Mutating an antibody Fv against a CARD domain-containing protein

The target was a CARD domain-containing protein from Percomorphaceae: MSRLLTVRSQFIERVSEPVLNKLLDKLLQQRVINDQEMESVRSQQSRADKARDVMDTVRRKGREARLLLIAALCEEDRCLSTELNLNEDRLGKSL

The starting Fv, numbered sequentially along each chain, was: VH: EVQLVESGGGLVQPGGSLRLSCAASGFTIDDYYMHWVRQAPGKGLEWVAYISLDFGDIYYADSVKGRFTISADTSKNTAYLQMNSLRAEDTAVYYCAREQPLDFYPAIAYWGQGTLVTVSS VL: DIQMTQSPSSLSASVGDRVTITCRASQSIGSFLAWYQQKPGKAPKLLIYSATRLQSGVPSRFSGSRSGTDFTLTISSLQPEDFATYYCQQTLFDVHTFGQGTKVEIK

Here is the predicted structure of the unmutated complex.
């Protein structure tokens, strides 16, 4: 979870609207978000604001929600999810 | 090198209390999820509790909720399990454990040697 | 509450056999499942995390797979050091439930 928090700005900048829609569908199906939260995200004007709303809503909901978002992202955007995993602490590779 | 050393186990009467300690070295406990897992003699593994100081996450198994308290002291790099209102079914080897560093893949990669708690009249 | 059901509870096998152990979750846990090996008198050892990923230092004869809520640990060719008890653990929900264990014994 701390990796998702450390790359929050990259998620917001880089996630596409088609991927966001698929993430929202999965998160609703898994009951990570409710209908009101889904509507809030969909009412945002920009892709970046939608991404921000999704990320921040999930972060507030606890560890299970954070893990489910990460799992959904790994399924829907392998390239981005792989880049987010590049900061493994045990390897010190963020130099 | 990651090391976890449990202490504080022993014989205690039903209704009594005991505090287990888990001294950690080779890493800072603030950065990881720390667990307690127990195993009754001849039985399987039972997850007891975890804590993350970084995220403020604390959770307990239903079997110990309200009786056990997990905590940690960052200045001593030590995790604790306060066990109150002990029962015979709490008799077990108690393992302190740390998750692996990959936050996306929760799993317990490091285990202590275990400390035996016996609850008997 | 989520239940993790392992089967079989025990099995007997010979060195060289292919061994398959299953773990079923009572509800969806995605790929948030770990497998552990435990020998008598020792702490458990992590084998597989994220359902399919081999932990560093674990021999390649061990593998994990997932089909929905059914998870499988496979030992492709059983070795003498593999006689142990194996546990699955779900790691998605806050209560990190273990399965009951599967004891692998020499035939």
């Amino acid at each position: 979870m701390s990796r998702l928090l450390t790359v929050r700005s990259q998620f917001i900048e880089r996630v596409s609207e088609p991927v966001l829609n698929k993430l929202l569908d999965k998160l609703l199906q898994q009951r990570v978000i409710n209908d009101q939260e889904m509507e809030s995200v969909r009412s945002q004007q920009s892709r970046a604001d939608k991404a921000r709303d999704v990320m921040d809503t999930v972060r507030r909901k606890g560890r299970e929600a954070r893990l489910l978002l990460i799992a959904a992202l790994c399924e829907e955007d392998r390239c981005l999810s792989t880049e987010l995993n590049l900061n493994e602490d045990r390897l010190g590779k963020s130099l | 090198e990651v090391q976890l050393v449990e202490s504080g186990g022993g014989l205690v009467q039903p209704g009594g209390s005991l505090r287990l300690s888990c001294a950690a070295s080779g890493f800072t406990i603030d950065d990881y999820y720390m667990h307690w897992v127990r195993q009754a003699p001849g039985k399987g593994l039972e997850w007891v509790a975890y804590i993350s100081l970084d995220f403020g996450d604390i959770y307990y198994a239903d079997s110990v909720k309200g009786r056990f308290t997990i905590s940690a002291d960052t200045s001593k790099n030590t995790a604790y399990l306060q066990m109150n209102s002990l029962r015979a079914e709490d008799t077990a080897v108690y393992y302190c454990a740390r998750e692996q560093p990959l936050d996306f893949y929760p799993a317990i990669a490091y285990w202590g040697q275990g400390t035996l708690v016996t609850v008997s009249s | 509450d989520i239940q993790m059901t392992q089967s079989p509870s025990s099995l007997s096998a010979s060195v060289g056999d292919r061994v398959t152990i299953t773990c079923r979750a009572s509800q969806s846990i995605g790929s948030f499942l770990a497998w552990y090996q435990q020998k008598p008198g020792k702490a458990p050892k992590l084998l597989i995390y994220s359902a399919t990923r081999l932990q560093s230092g674990v021999p390649s004869r061990f593998s994990g797979s997932r089909s929905g809520t059914d998870f499988t640990l496979t030992i492709s060719s059983l070795q003498p050091e593999d006689f142990a008890t194996y546990y699955c653990q779900q790691t998605l929900f806050d209560v990190h439930t273990f399965g009951q264990g599967t004891k692998v014994e020499i035939k």

Every structure and binding outcome described here came from a prediction model, and none was measured.

The first trial was VL D94N, in CDR-L3, where the aspartate only grazed the target's R63 and E64. When it was introduced, what we saw was steady predicted binding, so the starting design remained the incumbent. The asparagine lay against the target's E64 and made hydrogen bonds to it, one through the backbone, while VL L92 lost touch with that glutamate. Removing a negative charge beside an acid looked sensible, but it may simply have traded one contact for another.

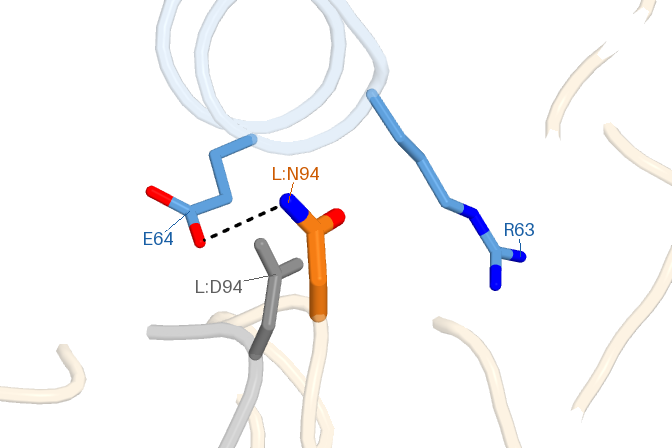
VL D94N beside the target's R63 and E64, with the old side chain in gray, the new one in orange and target residues in blue. Each close-up shows one of several predicted models, with close polar atoms joined by dashes; only those that persist from model to model count as bonds in the text.

Next came VH Y105L together with VL F32D. The tyrosine, in CDR-H3, had no consistent contact, while the phenylalanine, in CDR-L1, rested on the target's L67 and A71. The pair hurt predicted binding badly and was dropped. The model could no longer place the Fv with confidence. A carboxylate against that nonpolar helix face was a plausible culprit, but the tyrosine might have been supporting its own loop, and the two effects could not be separated.

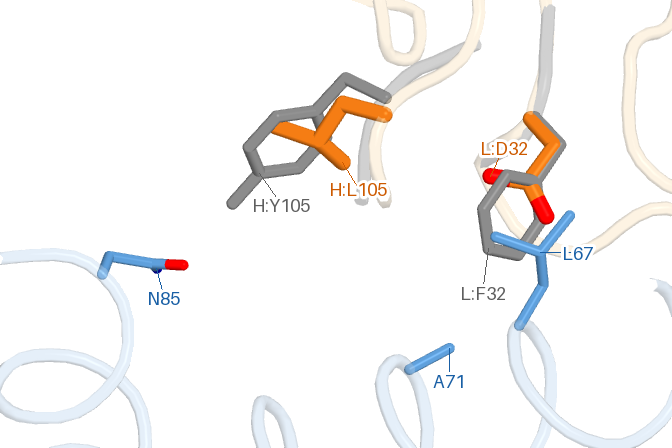
VH Y105L and VL F32D laid onto the earlier pose, near the target's L67, A71 and N85.

VH L102E replaced a CDR-H3 leucine that leaned on the target's E88. Checked in silico, it looked like a wash, and the incumbent stayed. The glutamate merely brushed the target's D89, R90 and L91. Elsewhere, VL D94 gained a backbone hydrogen bond to the target's E64 as VL L92 let go of it. Since a greasy side chain and a charged one served about equally, this position probably contributed little.

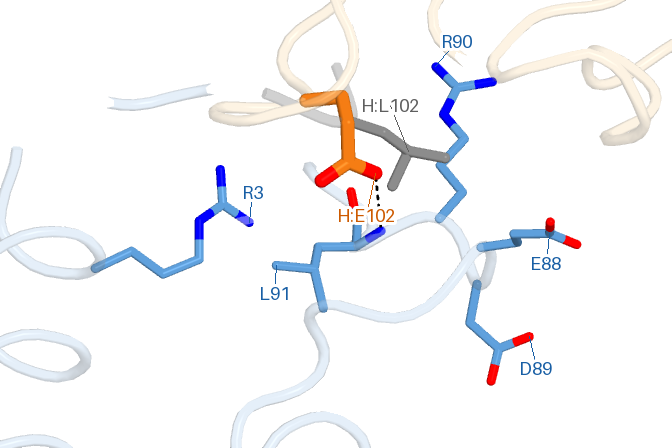
VH L102E with the target's R3 and the stretch from E88 to L91.

Two residues along, VH F104S changed a phenylalanine that sat against the target's I70. With this mutation the model gave looser binding, and it was not kept. The serine found no lasting partner, the pose shifted, and VH L102 came away from the target's E88. The same exchange between VL D94 and VL L92 recurred. Most likely the ring had been a hydrophobic anchor that a small hydroxyl side chain could not replace.

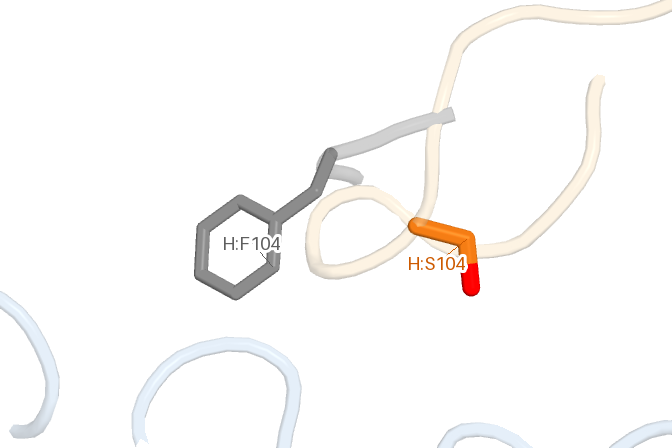
VH F104S, with the old binder laid onto the new pose and no target residue close enough to draw.

Then there was VL L92W, at a CDR-L3 leucine nestled against the target's E64, L67 and L68. It did severe harm to predicted binding and was discarded. No reliable pose emerged, so there were no new contacts to read. My inference was that the indole was too bulky for a spot where leucine already fitted closely against the helix.

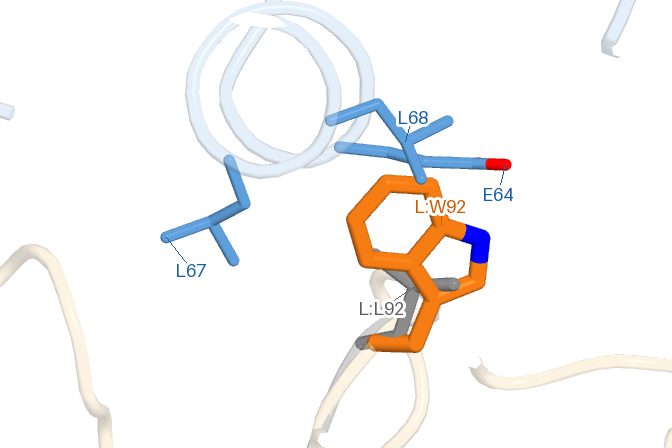
VL L92W laid onto the earlier pose, with the target's E64, L67 and L68.

VH P106K altered a CDR-H3 proline that lay against the target's R63 and L67. In silico it looked like a major downgrade, and the proline stayed. Here too the model settled on no trustworthy complex. Lysine would have brought a positive charge up to the target's R63 while removing a ring that restrained the loop, and either could have accounted for the loss.

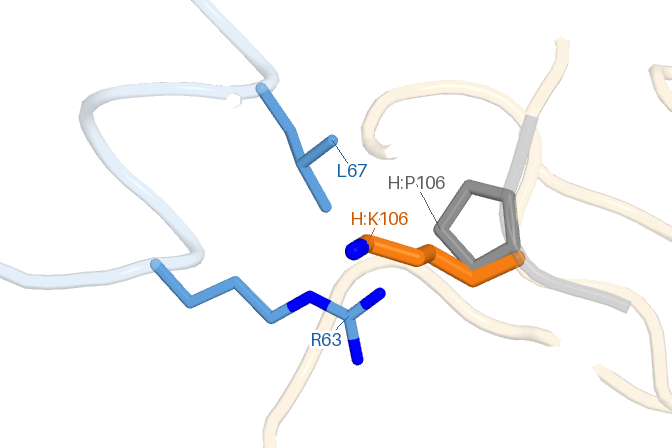
VH P106K laid onto the earlier pose, beside the target's R63 and L67.

VL L92Y put a different aromatic in place of the leucine that touched the target's E64, L67 and L68. The result was looser computed binding, so the starting design held its place. The tyrosine kept contact with the target's E64 but lost both leucines. As with tryptophan, a large flat ring seemed a poor substitute for a compact, branched side chain on this patch.

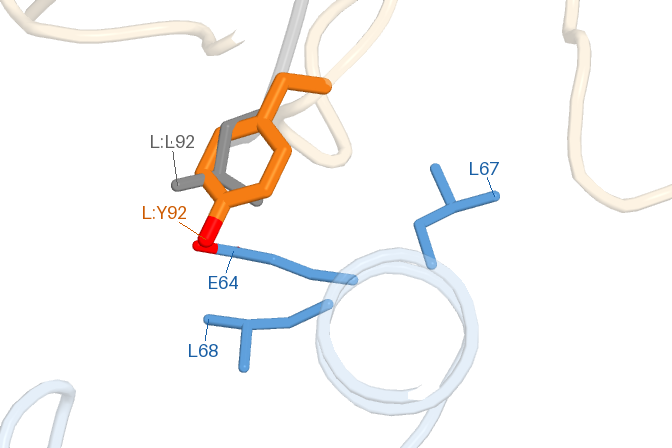
VL L92Y with the target's E64, L67 and L68.

The next trial, VH D103E, lengthened a CDR-H3 aspartate that had only skimmed the target's R3 and L67. It helped predicted binding, and this design became the incumbent. The glutamate formed a salt bridge with the target's R66, hydrogen-bonded to S2 and the backbone of R3, and lay against S2 and R90. The pose shifted, and the target's R90 picked up a backbone hydrogen bond from VH D31, a salt bridge from VH D54 and packing from VH F55, although VL L92 lost the target's E64. The charge had not changed, so the gain probably came from reach: one more methylene delivered the carboxylate to partners the aspartate had missed.

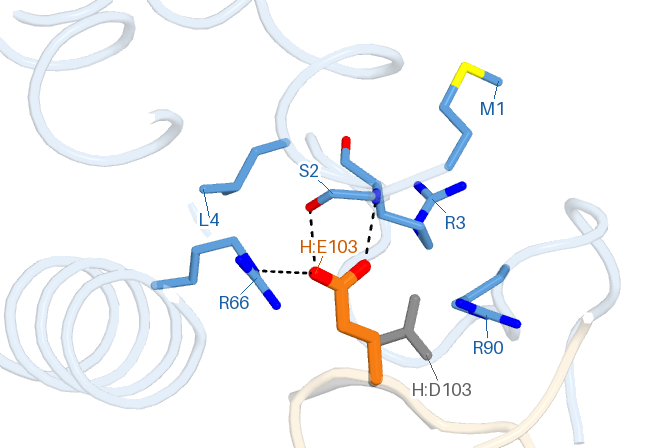
VH D103E among the target's M1, S2, R3, L4, R66 and R90.

On that background, VL G30Y added a side chain at a CDR-L1 glycine with no regular target contact. By the model's reckoning it was a wash, and it was not adopted. The tyrosine did lie along the target's L68, A71 and E75. The contacts did not explain why this extra surface brought no clear benefit.

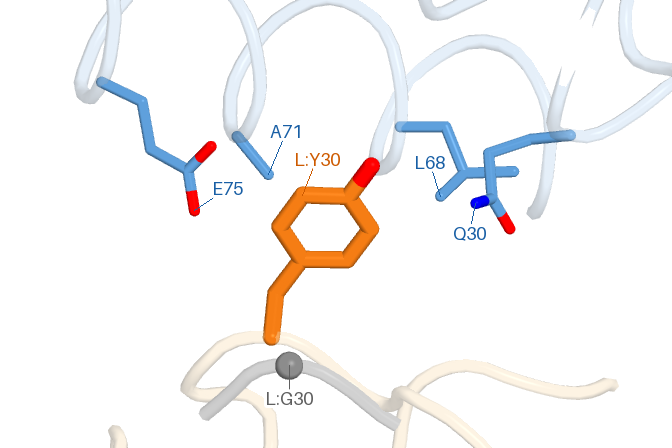
VL G30Y with the target's Q30, L68, A71 and E75.

VH Y33R replaced a CDR-H1 tyrosine that rested against the target's R63 and hydrogen-bonded to R66. Once it was introduced, predicted binding became far looser, and the mutation was rejected. The model offered no dependable placement of the Fv. The likely trouble was a positive charge set next to two target arginines, compounded by the loss of a ring and hydroxyl well suited to them.

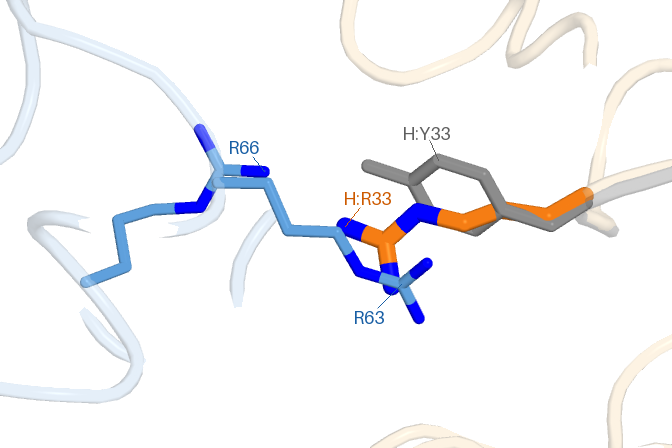
VH Y33R laid onto the earlier pose, next to the target's R63 and R66.

VL L92Y was then tried on the incumbent carrying VH D103E, where the leucine touched the target's L67 and L68. It hurt predicted binding heavily and was set aside. The tyrosine contacted the target's E64 instead, with a hydrogen bond, and the pose moved. VH F55 gained the target's L4, but VH D31, D54 and F55 all lost their hold on the target's R90. A misfit in VL had apparently disturbed the VH side as well, which may be why the cost was greater on this background.

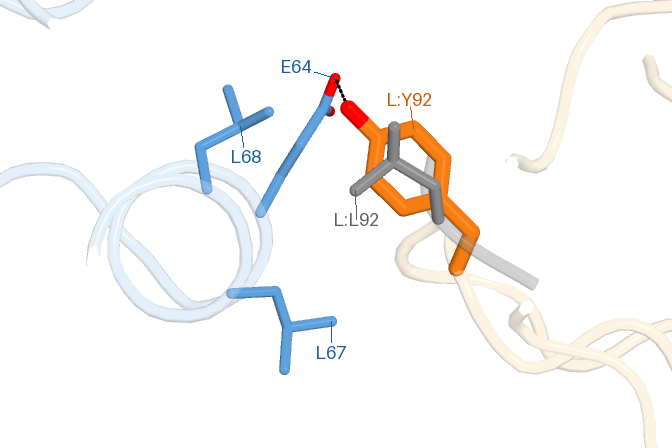
VL L92Y on the VH D103E background, with the target's E64, L67 and L68.

VH D57E extended a CDR-H2 aspartate that already formed a salt bridge with the target's R66. Checked in silico, it looked like an upgrade, and it joined VH D103E in a new incumbent. The glutamate preserved the salt bridge and added a hydrogen bond to the backbone of the target's R63. The longer side chain presumably let one acid serve both sites.

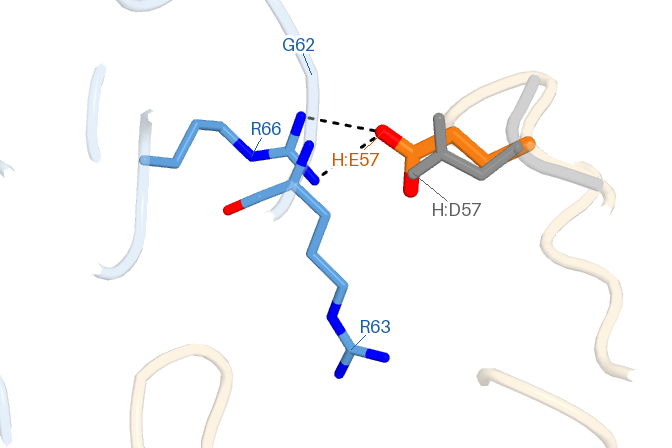
VH D57E with the target's G62, R63 and R66.

The following trial combined VH F104L with VL L92K. By now the phenylalanine was seated among the target's R3, L4, I70 and L86, and the leucine touched the target's E64, L67 and L68. With both in place we saw much looser predicted binding, and neither was kept. VH L104 made only glancing contact with the target's L67, while VL K92 formed a salt bridge with the target's E64 but left the two leucines. The pose shifted, and although VH D54 met the target's S2, the contacts from VH D31, D54 and F55 to the target's R90 disappeared. The blame could not be divided, but a new salt bridge evidently did not make up for disturbing two hydrophobic patches.

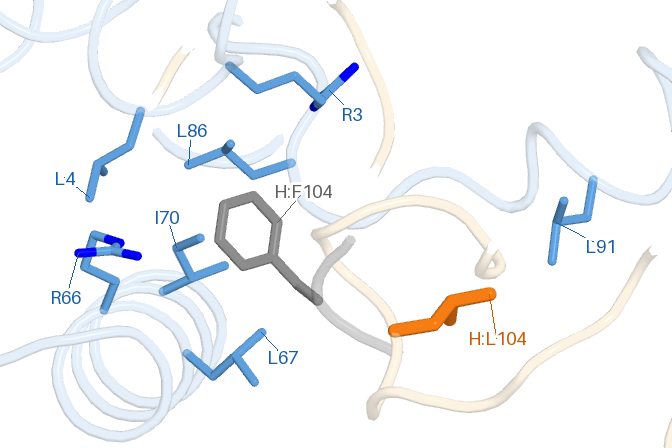
VH F104L with the target's R3, L4, L67, I70 and L86.

VH F104Q was paired with VL H96Q. The phenylalanine occupied that same site among the target's R3, L4, I70 and L86, and the CDR-L3 histidine was only just in reach of the target's R63. Together they hurt predicted binding, and the incumbent stood. VH Q104 still touched the target's I70 and hydrogen-bonded to the backbone of L86, while VL Q96 remained marginal. In a shifted pose, VH Y50 and VL T91 engaged the target's R63 as VH Y33 left it, and VH D31 and D54 lost the target's R90. I suspected the missing ring, given the serine result, though this pair could not prove it.

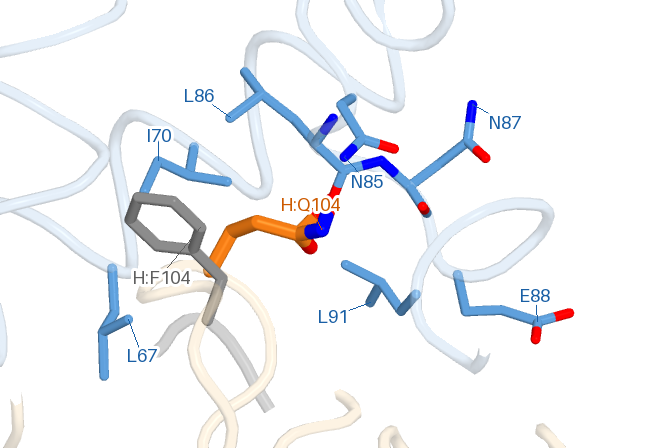
VH F104Q with the target's L67, I70, L86 and N87.

Another trial joined VH D31I to VH F104H. The CDR-H1 aspartate had made a backbone hydrogen bond to the target's R90 and touched L91, and the phenylalanine had its usual partners, the target's R3, L4, I70 and L86. Computationally this was a steep downgrade, and it went no further. VH I31 hardly reached the target's M1, and VH H104 retained only the target's I70 and L86. VH E103 gained a backbone hydrogen bond to the target's R63 but lost the one to R3, while VH P101 and Y105 lost the target's D89 and N87, respectively. The smaller, more polar ring probably filled its site less well, but the change in CDR-H1 could have mattered as much.

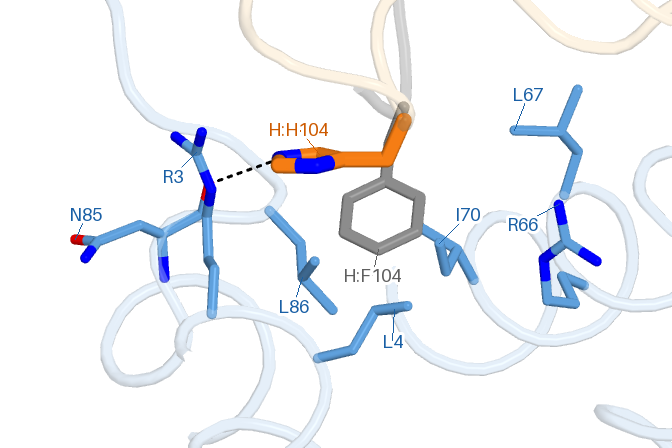
VH F104H with the target's R3, L4, I70 and L86.

VL G30Y returned, this time with VL F32Q. The glycine had no persistent contact, and the phenylalanine lay on the target's L67 and A71. Introducing both gave tighter predicted binding, and the pair was carried into a new incumbent. VL Y30 spread across the target's L68, A71, A72 and E75, whereas VL Q32 only brushed the target's L67 and A71. The framework residue VL R66 gained a salt bridge to the target's E75, VH E57 settled against the target's R63, and VH Y105 met the target's L86 while losing its hydrogen bond to N87. Perhaps removing one ring let the other seat better, with neutral glutamine tolerable where aspartate may not have been. However, VL F32Q was never tried alone, and the earlier VL G30Y trial lacked VH D57E, so the credit belonged to the pair.

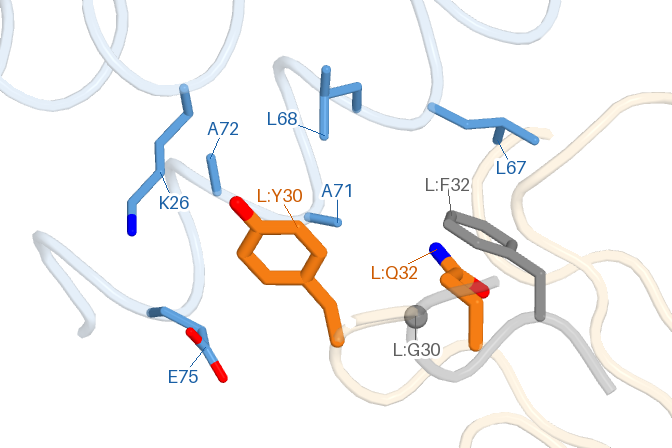
VL G30Y and VL F32Q with the target's L67, L68, A71, A72 and E75.

Then came VH E57W with VL Y30I. The glutamate had touched the target's R63, hydrogen-bonded to its backbone and formed a salt bridge with R66, while the tyrosine covered the target's L68, A71, A72 and E75. This combination hurt predicted binding greatly and was not retained. VH W57 lay against the target's G62, R63 and R66 without those polar bonds, and VL I30 reached only the target's L68 and A71. VH Y33 also lost its hydrogen bond to the target's R66, and VH F55 and Y105 lost the target's M1 and L86, respectively. Both the forfeited charge pairing and the reduced helix coverage could have contributed.

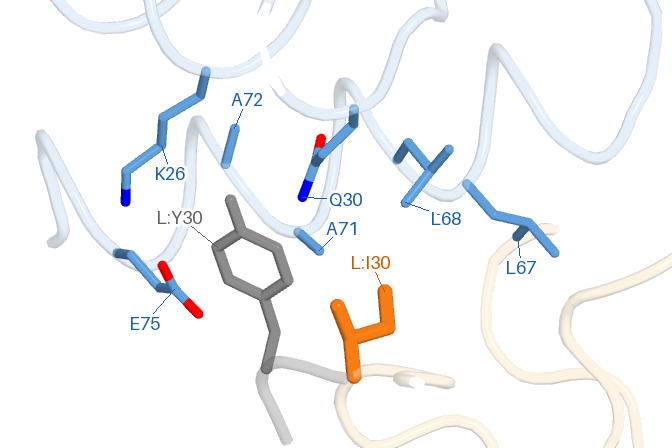
VL Y30I with the target's L68, A71, A72 and E75.

The best design overall carried VH D57E, VH D103E, VL G30Y and VL F32Q. It was predicted to bind far better than the start, with a confidently modelled interface.

Its sequence was: VH: EVQLVESGGGLVQPGGSLRLSCAASGFTIDDYYMHWVRQAPGKGLEWVAYISLDFGEIYYADSVKGRFTISADTSKNTAYLQMNSLRAEDTAVYYCAREQPLEFYPAIAYWGQGTLVTVSS VL: DIQMTQSPSSLSASVGDRVTITCRASQSIYSQLAWYQQKPGKAPKLLIYSATRLQSGVPSRFSGSRSGTDFTLTISSLQPEDFATYYCQQTLFDVHTFGQGTKVEIK

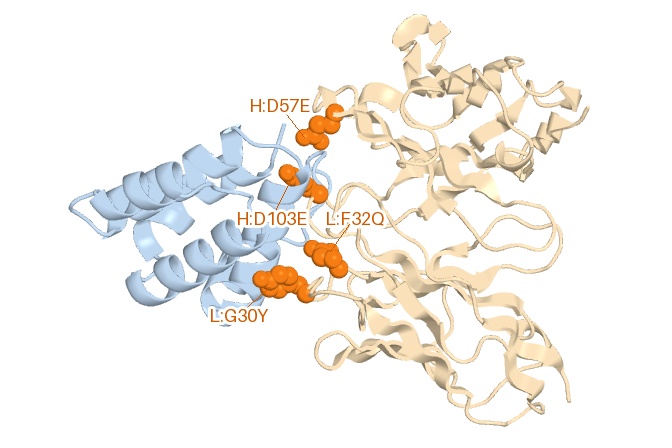
The whole final complex, with the target in pale blue, the binder in pale orange and the side chains that differ from the start as orange spheres.

Taken together, the predictions favored a binder that met the target's R63, R66 and R90 with acids and aromatic rings. Glutamate did better than aspartate at VH 57 and VH 103, apparently because it reached further. VH E99 paired with the target's R63, VH D54 paired with the target's R90, and VH Y33 and F55 lay against the arginines.

The nonpolar surface favored closely fitting side chains: phenylalanine at VH 104 for the target's L4, I70 and L86, proline at VH 106 against the target's R63 and L67, and leucine at VL 92 for the target's L67 and L68. Tyrosine at VL 30, accompanied by glutamine at VL 32, extended the interface toward the target's E75. The changes tried at VH 102 and VL 94 made little difference. The predictions argued against positive charge near the target's R63 and R66, large aromatics at VL 92, smaller or more polar residues at VH 104, and giving up hydrophobic fit for a polar bond to the target's E64.